Student: The target is a bacterial SpoU-type tRNA/rRNA methyltransferase domain protein: MRTEGLRLLDAAINRGWKPNILTTEEYFEKINKKHQEKIFVSEKEIIKKHMLLPRLEPIIGIGSYPARKKISYKKNIVILFSQDPTNIGSIIRTSRGHDINDFIFVKEAPDPYNLLVLRSSAGSSFGINYCRINDKNLEMLCDHEILTAVAHNGANIKTIKIKKSKNAFVFGHESKGIPERWLKESKKVTIKTKNIESLSVSSAAAIIINQILD

The starting minibinder, 91 residues long, is: MSEFKKKLKEFAKQKGKQFQELNKKAKPRKGPPKPSVVFQIIFSEGVTLYQNLPPEKKKEFKKLLKEILKFAKEKGIISEEEYKELLKEVE

Structure prediction before any mutation:
Amino acid sequence: MRTEGLRLLDAAINRGWKPNILTTEEYFEKINKKHQEKIFVSEKEIIKKHMLLPRLEPIIGIGSYPARKKISYKKNIVILFSQDPTNIGSIIRTSRGHDINDFIFVKEAPDPYNLLVLRSSAGSSFGINYCRINDKNLEMLCDHEILTAVAHNGANIKTIKIKKSKNAFVFGHESKGIPERWLKESKKVTIKTKNIESLSVSSAAAIIINQILD
Amino acid sequence: MSEFKKKLKEFAKQKGKQFQELNKKAKPRKGPPKPSVVFQIIFSEGVTLYQNLPPEKKKEFKKLLKEILKFAKEKGIISEEEYKELLKEVE
Repeated sequence: MRTEGLRLLDAAINRGWKPNILTTEEYFEKINKKHQEKIFVSEKEIIKKHMLLPRLEPIIGIGSYPARKKISYKKNIVILFSQDPTNIGSIIRTSRGHDINDFIFVKEAPDPYNLLVLRSSAGSSFGINYCRINDKNLEMLCDHEILTAVAHNGANIKTIKIKKSKNAFVFGHESKGIPERWLKESKKVTIKTKNIESLSVSSAAAIIINQILD
Repeated sequence: MSEFKKKLKEFAKQKGKQFQELNKKAKPRKGPPKPSVVFQIIFSEGVTLYQNLPPEKKKEFKKLLKEILKFAKEKGIISEEEYKELLKEVE
């Protein structure tokens, strides 16, 4: 696992992460106050050459991935067919803000601890449970209300009736949408809009999750 | 040779140069720099990019990253335990 900048490093260390750290003399004292691991010092310009996000503080953390916790199927779940780290991170952040901690990702998606996902989630990826999608996930959701966003001809989000106490929120690939097998098993939901054809995947997720769970 | 395979070879060559540069210029604050830490800083940049590639491009890049890991283990840059952990990041 890799972090860049102070905020992601702090979020990871506060969750018990024990990294090796490359930073400047300036940041050494700030990091050292927070139960610091092994620190290497270099010049700011050199560190920034090795950063994917060079506008952040010149701090790179390196360590093991957090231990993966299994999903339980006993609570609300988010299923993401997205492969875009910005959308994945934003939806993780929204979901975590509504106490959804269980996720299913497609095999091709970046890891939730990928730096670009961590940035978009604002570190909220720390503390999730997740698995990669498989052929058994859908049958494990038999006690969930399976919901998916569609641009047209779905139930109105404002009037939809949810019969089950557990929800599975399914969000599609940005261009390919949701596999037919999942779409057939889901209750289709439409967000009524004016002046536009449809919302982005992350915006639709925020509205649906908030409306259903709030 | 495909254009993408050519770019992968150039990426690997550039990362080798960056490893040598960083290994020389990183100053230890609480002990000597460990080559495995310098390697992981450089390697994790590749893993981040790999994970964000379209599926059709991931196969060749995954091969390259696994070859880099095997080479680093064979050269003693990383331990067997470090190799096993880093290999999980490329799956």

Where do they meet?

Tutor: One binder helix lies across target Leu22, Ile60, Ile62 and Leu52, another reaches target His50, and a strand pairs with target Val41. Every structure and binding effect here is computed, not measured.

Student: The first trial makes A26L and R29K. Binder Ala26 only grazes the target, while Arg29 forms a salt bridge with target Glu25 and rests on Phe28 and Val41.

Tutor: This is a better predicted binder and becomes the reference, the design to build on and compare against. Lys29 keeps those contacts, and Leu26 packs against target Leu22. Added hydrophobic contact may help, though neither substitution is isolated.

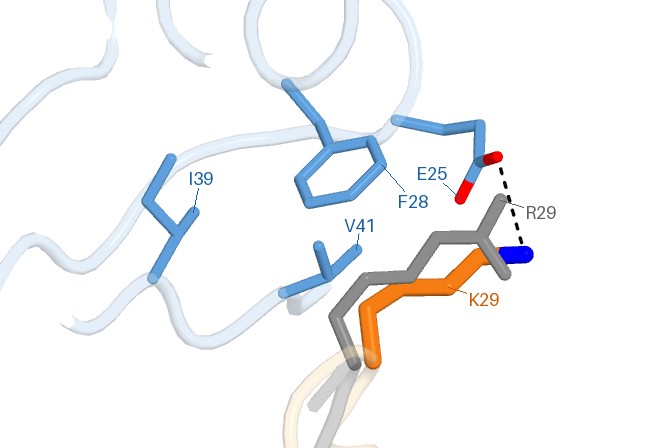
R29K beside target Glu25, Phe28 and Val41, with the old side chain gray, the new one orange and target residues blue. The close-ups each come from a single predicted structure, whose polar contacts are dashed; some don't hold up in repeat predictions, and the text doesn't count them.

Student: What about Q18Y, P28V and E45T? Gln18 touches target His50, Pro28 touches Phe40, and Glu45 lies against His50 and Leu52.

Tutor: They give a poorer predicted binder. Tyr18 hydrogen-bonds to target His50 and Val28 stays on Phe40, while Thr45 trades His50 for a hydrogen bond to Arg2. Binder Glu21 loses its salt bridge to target Lys49, a possible cost.

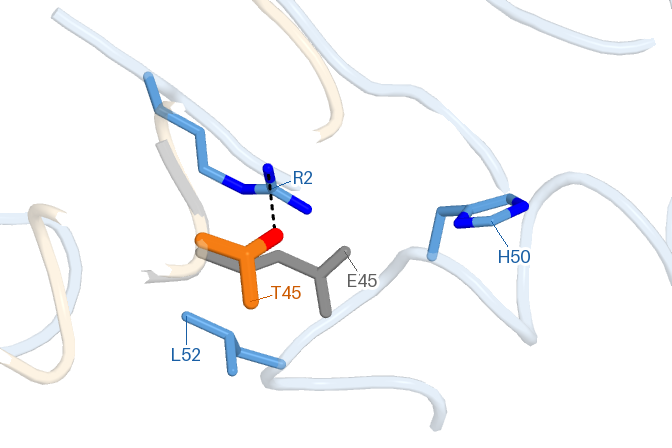
E45T with target Arg2, His50 and Leu52.

Student: And L26Y, V37S and E45N? Leu26 sits on target Leu22, Val37 on Asn20, and Glu45 on His50 and Leu52.

Tutor: The result is a much poorer predicted binder. No reliable pose emerges, so contacts cannot explain it.

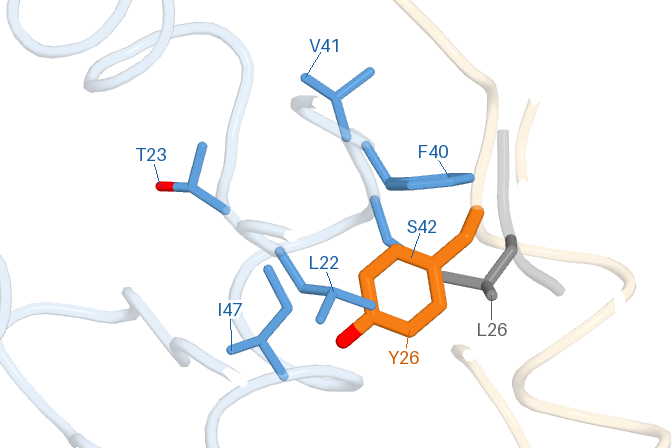
L26Y with target Leu22, Phe40 and Val41.

Student: Next come L22T, S44E and E45D. Binder Leu22 and Glu45 both touch target His50, and Ser44 hydrogen-bonds to Arg2.

Tutor: That design is a poorer predicted binder. Thr22 hydrogen-bonds to target His50, Glu44 switches to the Met1 backbone, and Asp45 forms a salt bridge with Arg2. These polar gains perhaps fail to offset lost packing on target Leu52 and the lost backbone hydrogen bond from binder Thr48 to target Asn114.

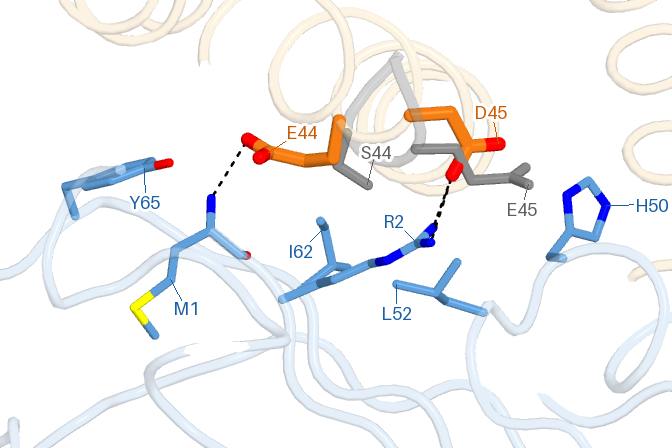
S44E and E45D with target Met1, Arg2, His50 and Leu52.

Student: How do L26I, P55V and E89R fare? The old residues touch target Leu22, Glu108 and Tyr65, respectively.

Tutor: They make a comparable predicted binder, and the reference stays. All three contacts persist, Ile26 adds target Phe40, and Arg89 pairs with Asp111. An exposed salt bridge often gains little over contact with water, which may apply here.

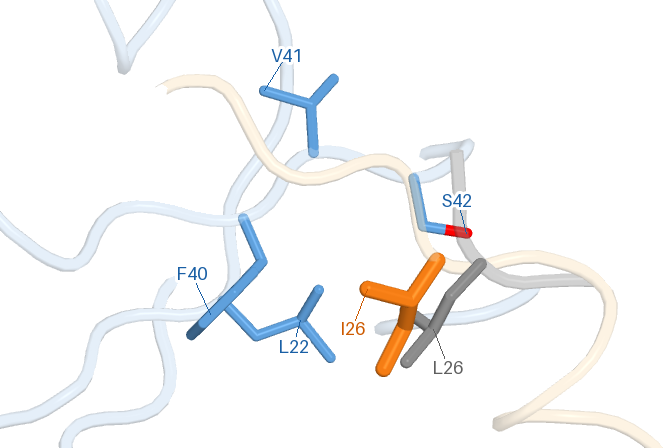
L26I with target Leu22 and Phe40.

Student: Take L22H, K27V, K30I and T48S. Binder Leu22 touches target His50, Lys27 pairs with the Val41 backbone, Lys30 touches Phe28, and Thr48 holds Leu52 and Asn114.

Tutor: Here we get a poorer predicted binder. His22 hydrogen-bonds to target His50, Val27 keeps the pairing, and Ile30 adds Glu37 and Ile39. Ser48, however, hardly reaches its partners, so threonine's methyl group may matter.

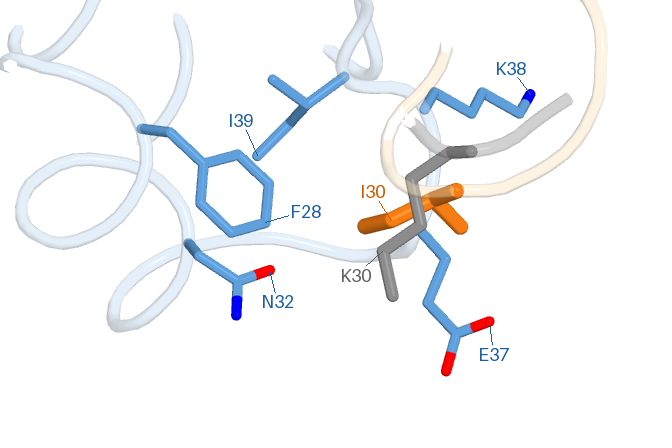
K30I with target Phe28, Glu37 and Ile39.

Student: What of K29R, K58R and E89D? Lys29 pairs with target Glu25, Lys58 hydrogen-bonds to the Glu108 backbone, and Glu89 touches Tyr65.

Tutor: Although every charge is conserved, this is a poorer predicted binder. Those contacts survive, and Arg29 adds backbone pairing with target Ile39. Possible costs are binder Thr48 losing target Asn114, and binder Lys34 nearing the like-charged target Lys38.

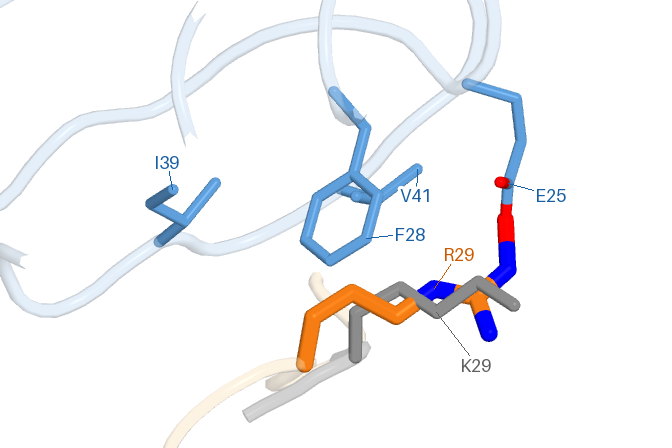
K29R with target Glu25, Phe28 and Ile39.

Student: Then Q51L and E89K? Gln51 packs on target Pro110 and hydrogen-bonds to Asp111 and Asn114, while Glu89 touches Tyr65.

Tutor: The pair yields a poorer predicted binder. Lys89 stays on target Tyr65, but Leu51 merely touches Asn114, its side chain unable to hydrogen-bond. Binder Thr48 and Lys58 lose hydrogen bonds too, suggesting this polar patch loosens.

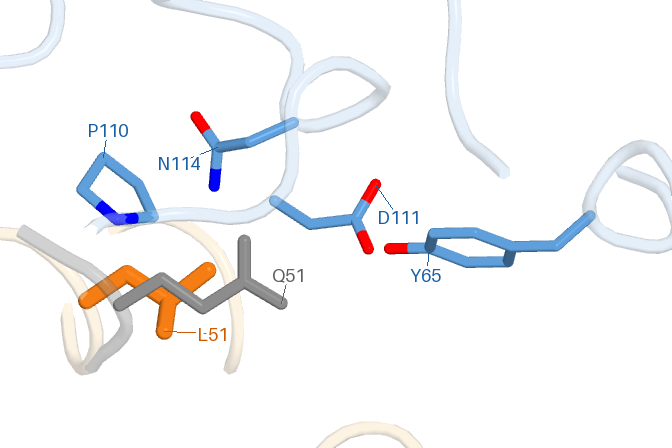
Q51L with target Pro110, Asp111 and Asn114.

Student: Consider K30Y, P32E and I41F. Lys30 touches target Phe28, Pro32 skims Phe40, and Ile41 packs on Leu22 and Ile62, its backbone bonded to Arg2.

Tutor: This is a better predicted binder and the new reference. Phe41 keeps those contacts and adds target Asn20, Ile21 and Ile60, plausibly because its ring covers more of this largely hydrophobic sheet. Tyr30 adds Glu37 and backbone pairing with Ile39, so it may share the credit. Glu32 remains peripheral.

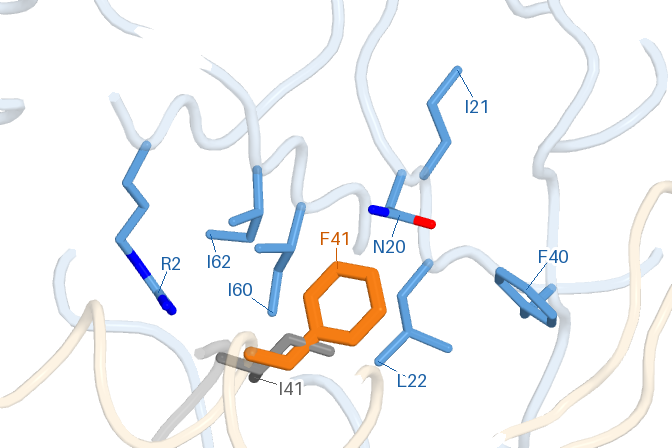
I41F with target Asn20, Ile21, Leu22, Ile60 and Ile62.

Student: Now Q18Y and P28V return, alongside Y30K. Gln18 touches target His50, Pro28 touches Phe40, and Tyr30 lies on Phe28, Glu37 and Ile39.

Tutor: The combination is a better predicted binder and is carried forward. Tyr18 spans target Lys49 and His50, and Val28, a good strand former, stays on Phe40. Lys30 keeps the Ile39 pairing and hydrogen-bonds to Asn32. This casts suspicion on E45T in the second trial, although the background differs.

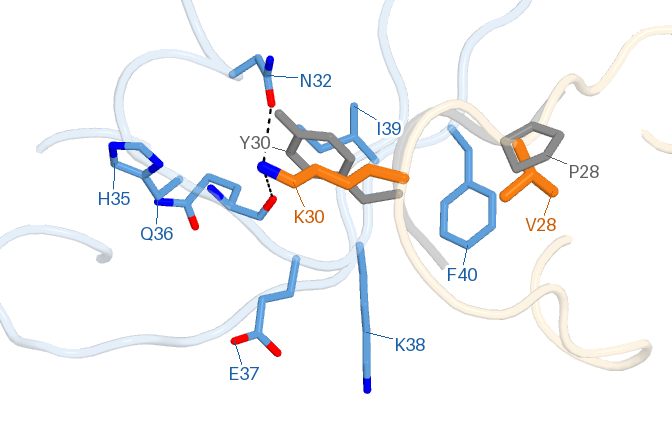
Y30K and P28V with target Asn32, Ile39 and Phe40.

Student: What happens with L26A, F41I, F61L and E91K? Leu26 now rests on target Phe40, Phe41 covers the sheet, and Phe61 and Glu91 have no lasting target contact.

Tutor: That is a much poorer predicted binder. Ile41 packs only on target Leu22 and Ile62, and Ala26 loses Phe40. Reduced hydrophobic coverage is the likely cause, although Leu61 and Lys91, still out of contact, could affect the fold.

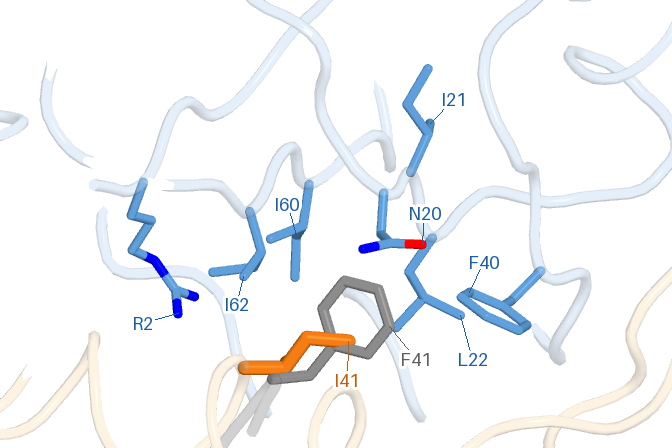
F41I with target Leu22, Phe40, Ile60 and Ile62.

Student: And F41L, E45T and T48S? Phe41 covers the sheet, Glu45 touches target His50 and Leu52, and Thr48 holds Leu52 and Asn114.

Tutor: They produce a much poorer predicted binder. Leu41 reaches target His50 but loses Asn20, Ile21 and Phe40. Thr45 bonds to Arg2, and Ser48 makes only glancing contacts. Leucine seems no substitute for the ring, but all three substitutions are suspects.

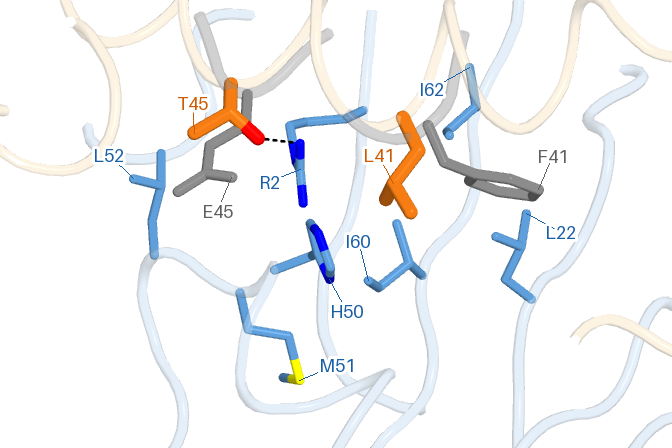
F41L and E45T with target Arg2, Leu22, His50 and Leu52.

Student: How about N23L, E45T and G46A? Only Glu45 steadily touches the target, at His50 and Leu52.

Tutor: This too is a much poorer predicted binder. Thr45 hydrogen-bonds to target Arg2 and the His50 backbone, while binder Thr48 loses Asn114. Threonine suits helices poorly, and Leu23 or Ala46 might disturb the binder internally. The contacts alone don't explain so large a drop.

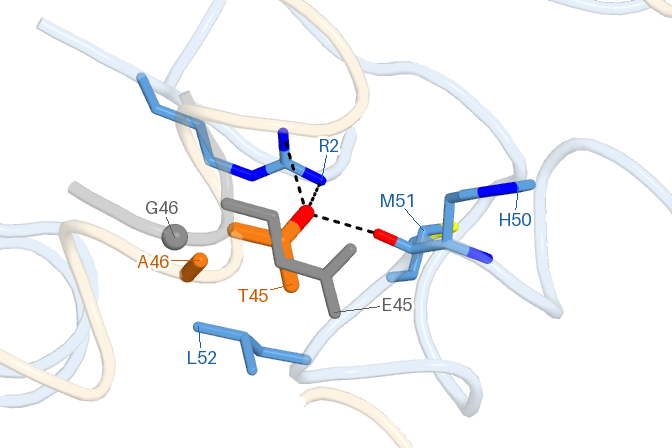
E45T and G46A with target Arg2, His50 and Leu52.

Student: Suppose we make L26V, K27I, E45A and N52S. Leu26 touches target Phe40, Lys27 pairs with Val41, Glu45 touches His50 and Leu52, and Asn52 contacts Asn114 and Leu116.

Tutor: This is a better predicted binder and becomes the reference. Val26 keeps target Phe40, Ile27 the pairing and Ala45 Leu52, while Ser52 largely withdraws. Binder Phe4 now reaches target Leu52, and binder Lys7 bonds to the Lys49 backbone. Small, helix-friendly alanine may let the first helix approach, though it is not isolated.

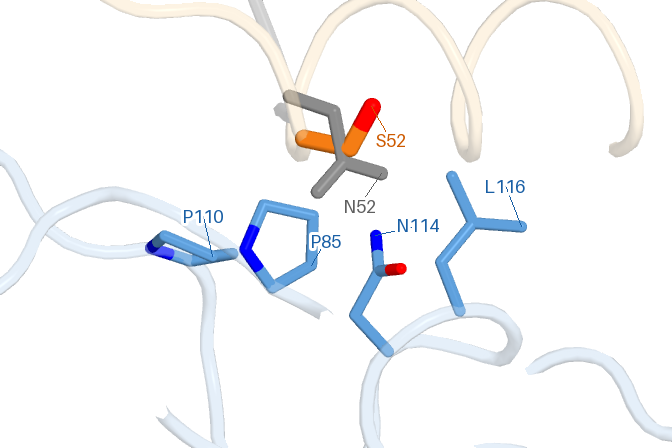
N52S with target Pro85, Asn114 and Leu116.

Student: What about A45W, L49Q and Q51H? Ala45 packs on target Leu52, Leu49 brushes Leu52 and Leu116, and Gln51 hydrogen-bonds to Tyr65.

Tutor: The outcome is a much poorer predicted binder. Trp45 moves onto target His50 and Met51, Gln49 touches Leu52, and His51 loses the hydrogen bond. Binder Phe4 leaves target Leu52, perhaps crowded out by tryptophan.

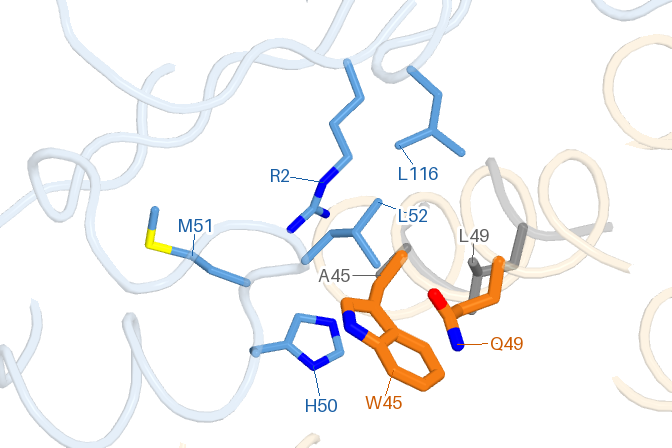
A45W and L49Q with target His50, Met51 and Leu52.

Student: Which design is best overall?

Tutor: The one from trial fourteen, a much better predicted binder than the start, with a confidently modelled interface: MSEFKKKLKEFAKQKGKYFQELNKKVIVKKGEPKPSVVFQFIFSAGVTLYQSLPPEKKKEFKKLLKEILKFAKEKGIISEEEYKELLKEVE

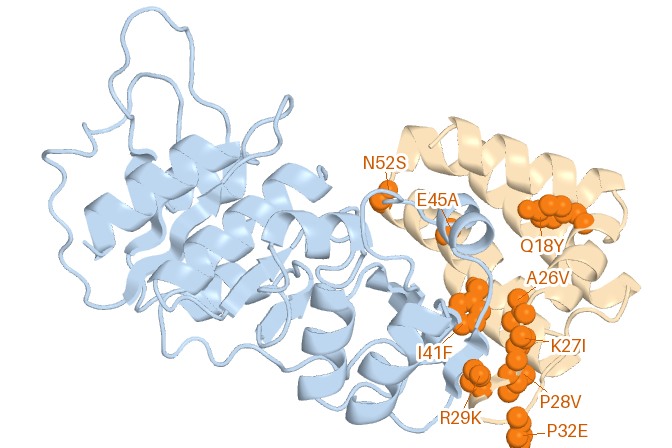
The final complex, with the target pale blue, the binder pale orange and side chains that differ from the start as orange spheres.

Student: So what does this target want?

Tutor: The predictions favor phenylalanine at binder position 41, covering target Leu22, Phe40, Ile60 and Ile62. They favor a binder strand paired with target Ile39 and Val41, with nonpolar residues at 26 and 28 against Phe40, and binder Lys29 facing target Glu25. Around target His50 and Leu52, they favor binder Phe4, Tyr18, Leu22 and a small Ala45. Binder Thr48 should keep its hydrogen bond to target Asn114, and Gln51 suits the polar patch beside it.

Since the substitutions come in groups, each preference is an inference. The predictions argue against smaller aliphatic residues at binder position 41, threonine or tryptophan at 45, serine at 48, and trading packing for extra polar contacts.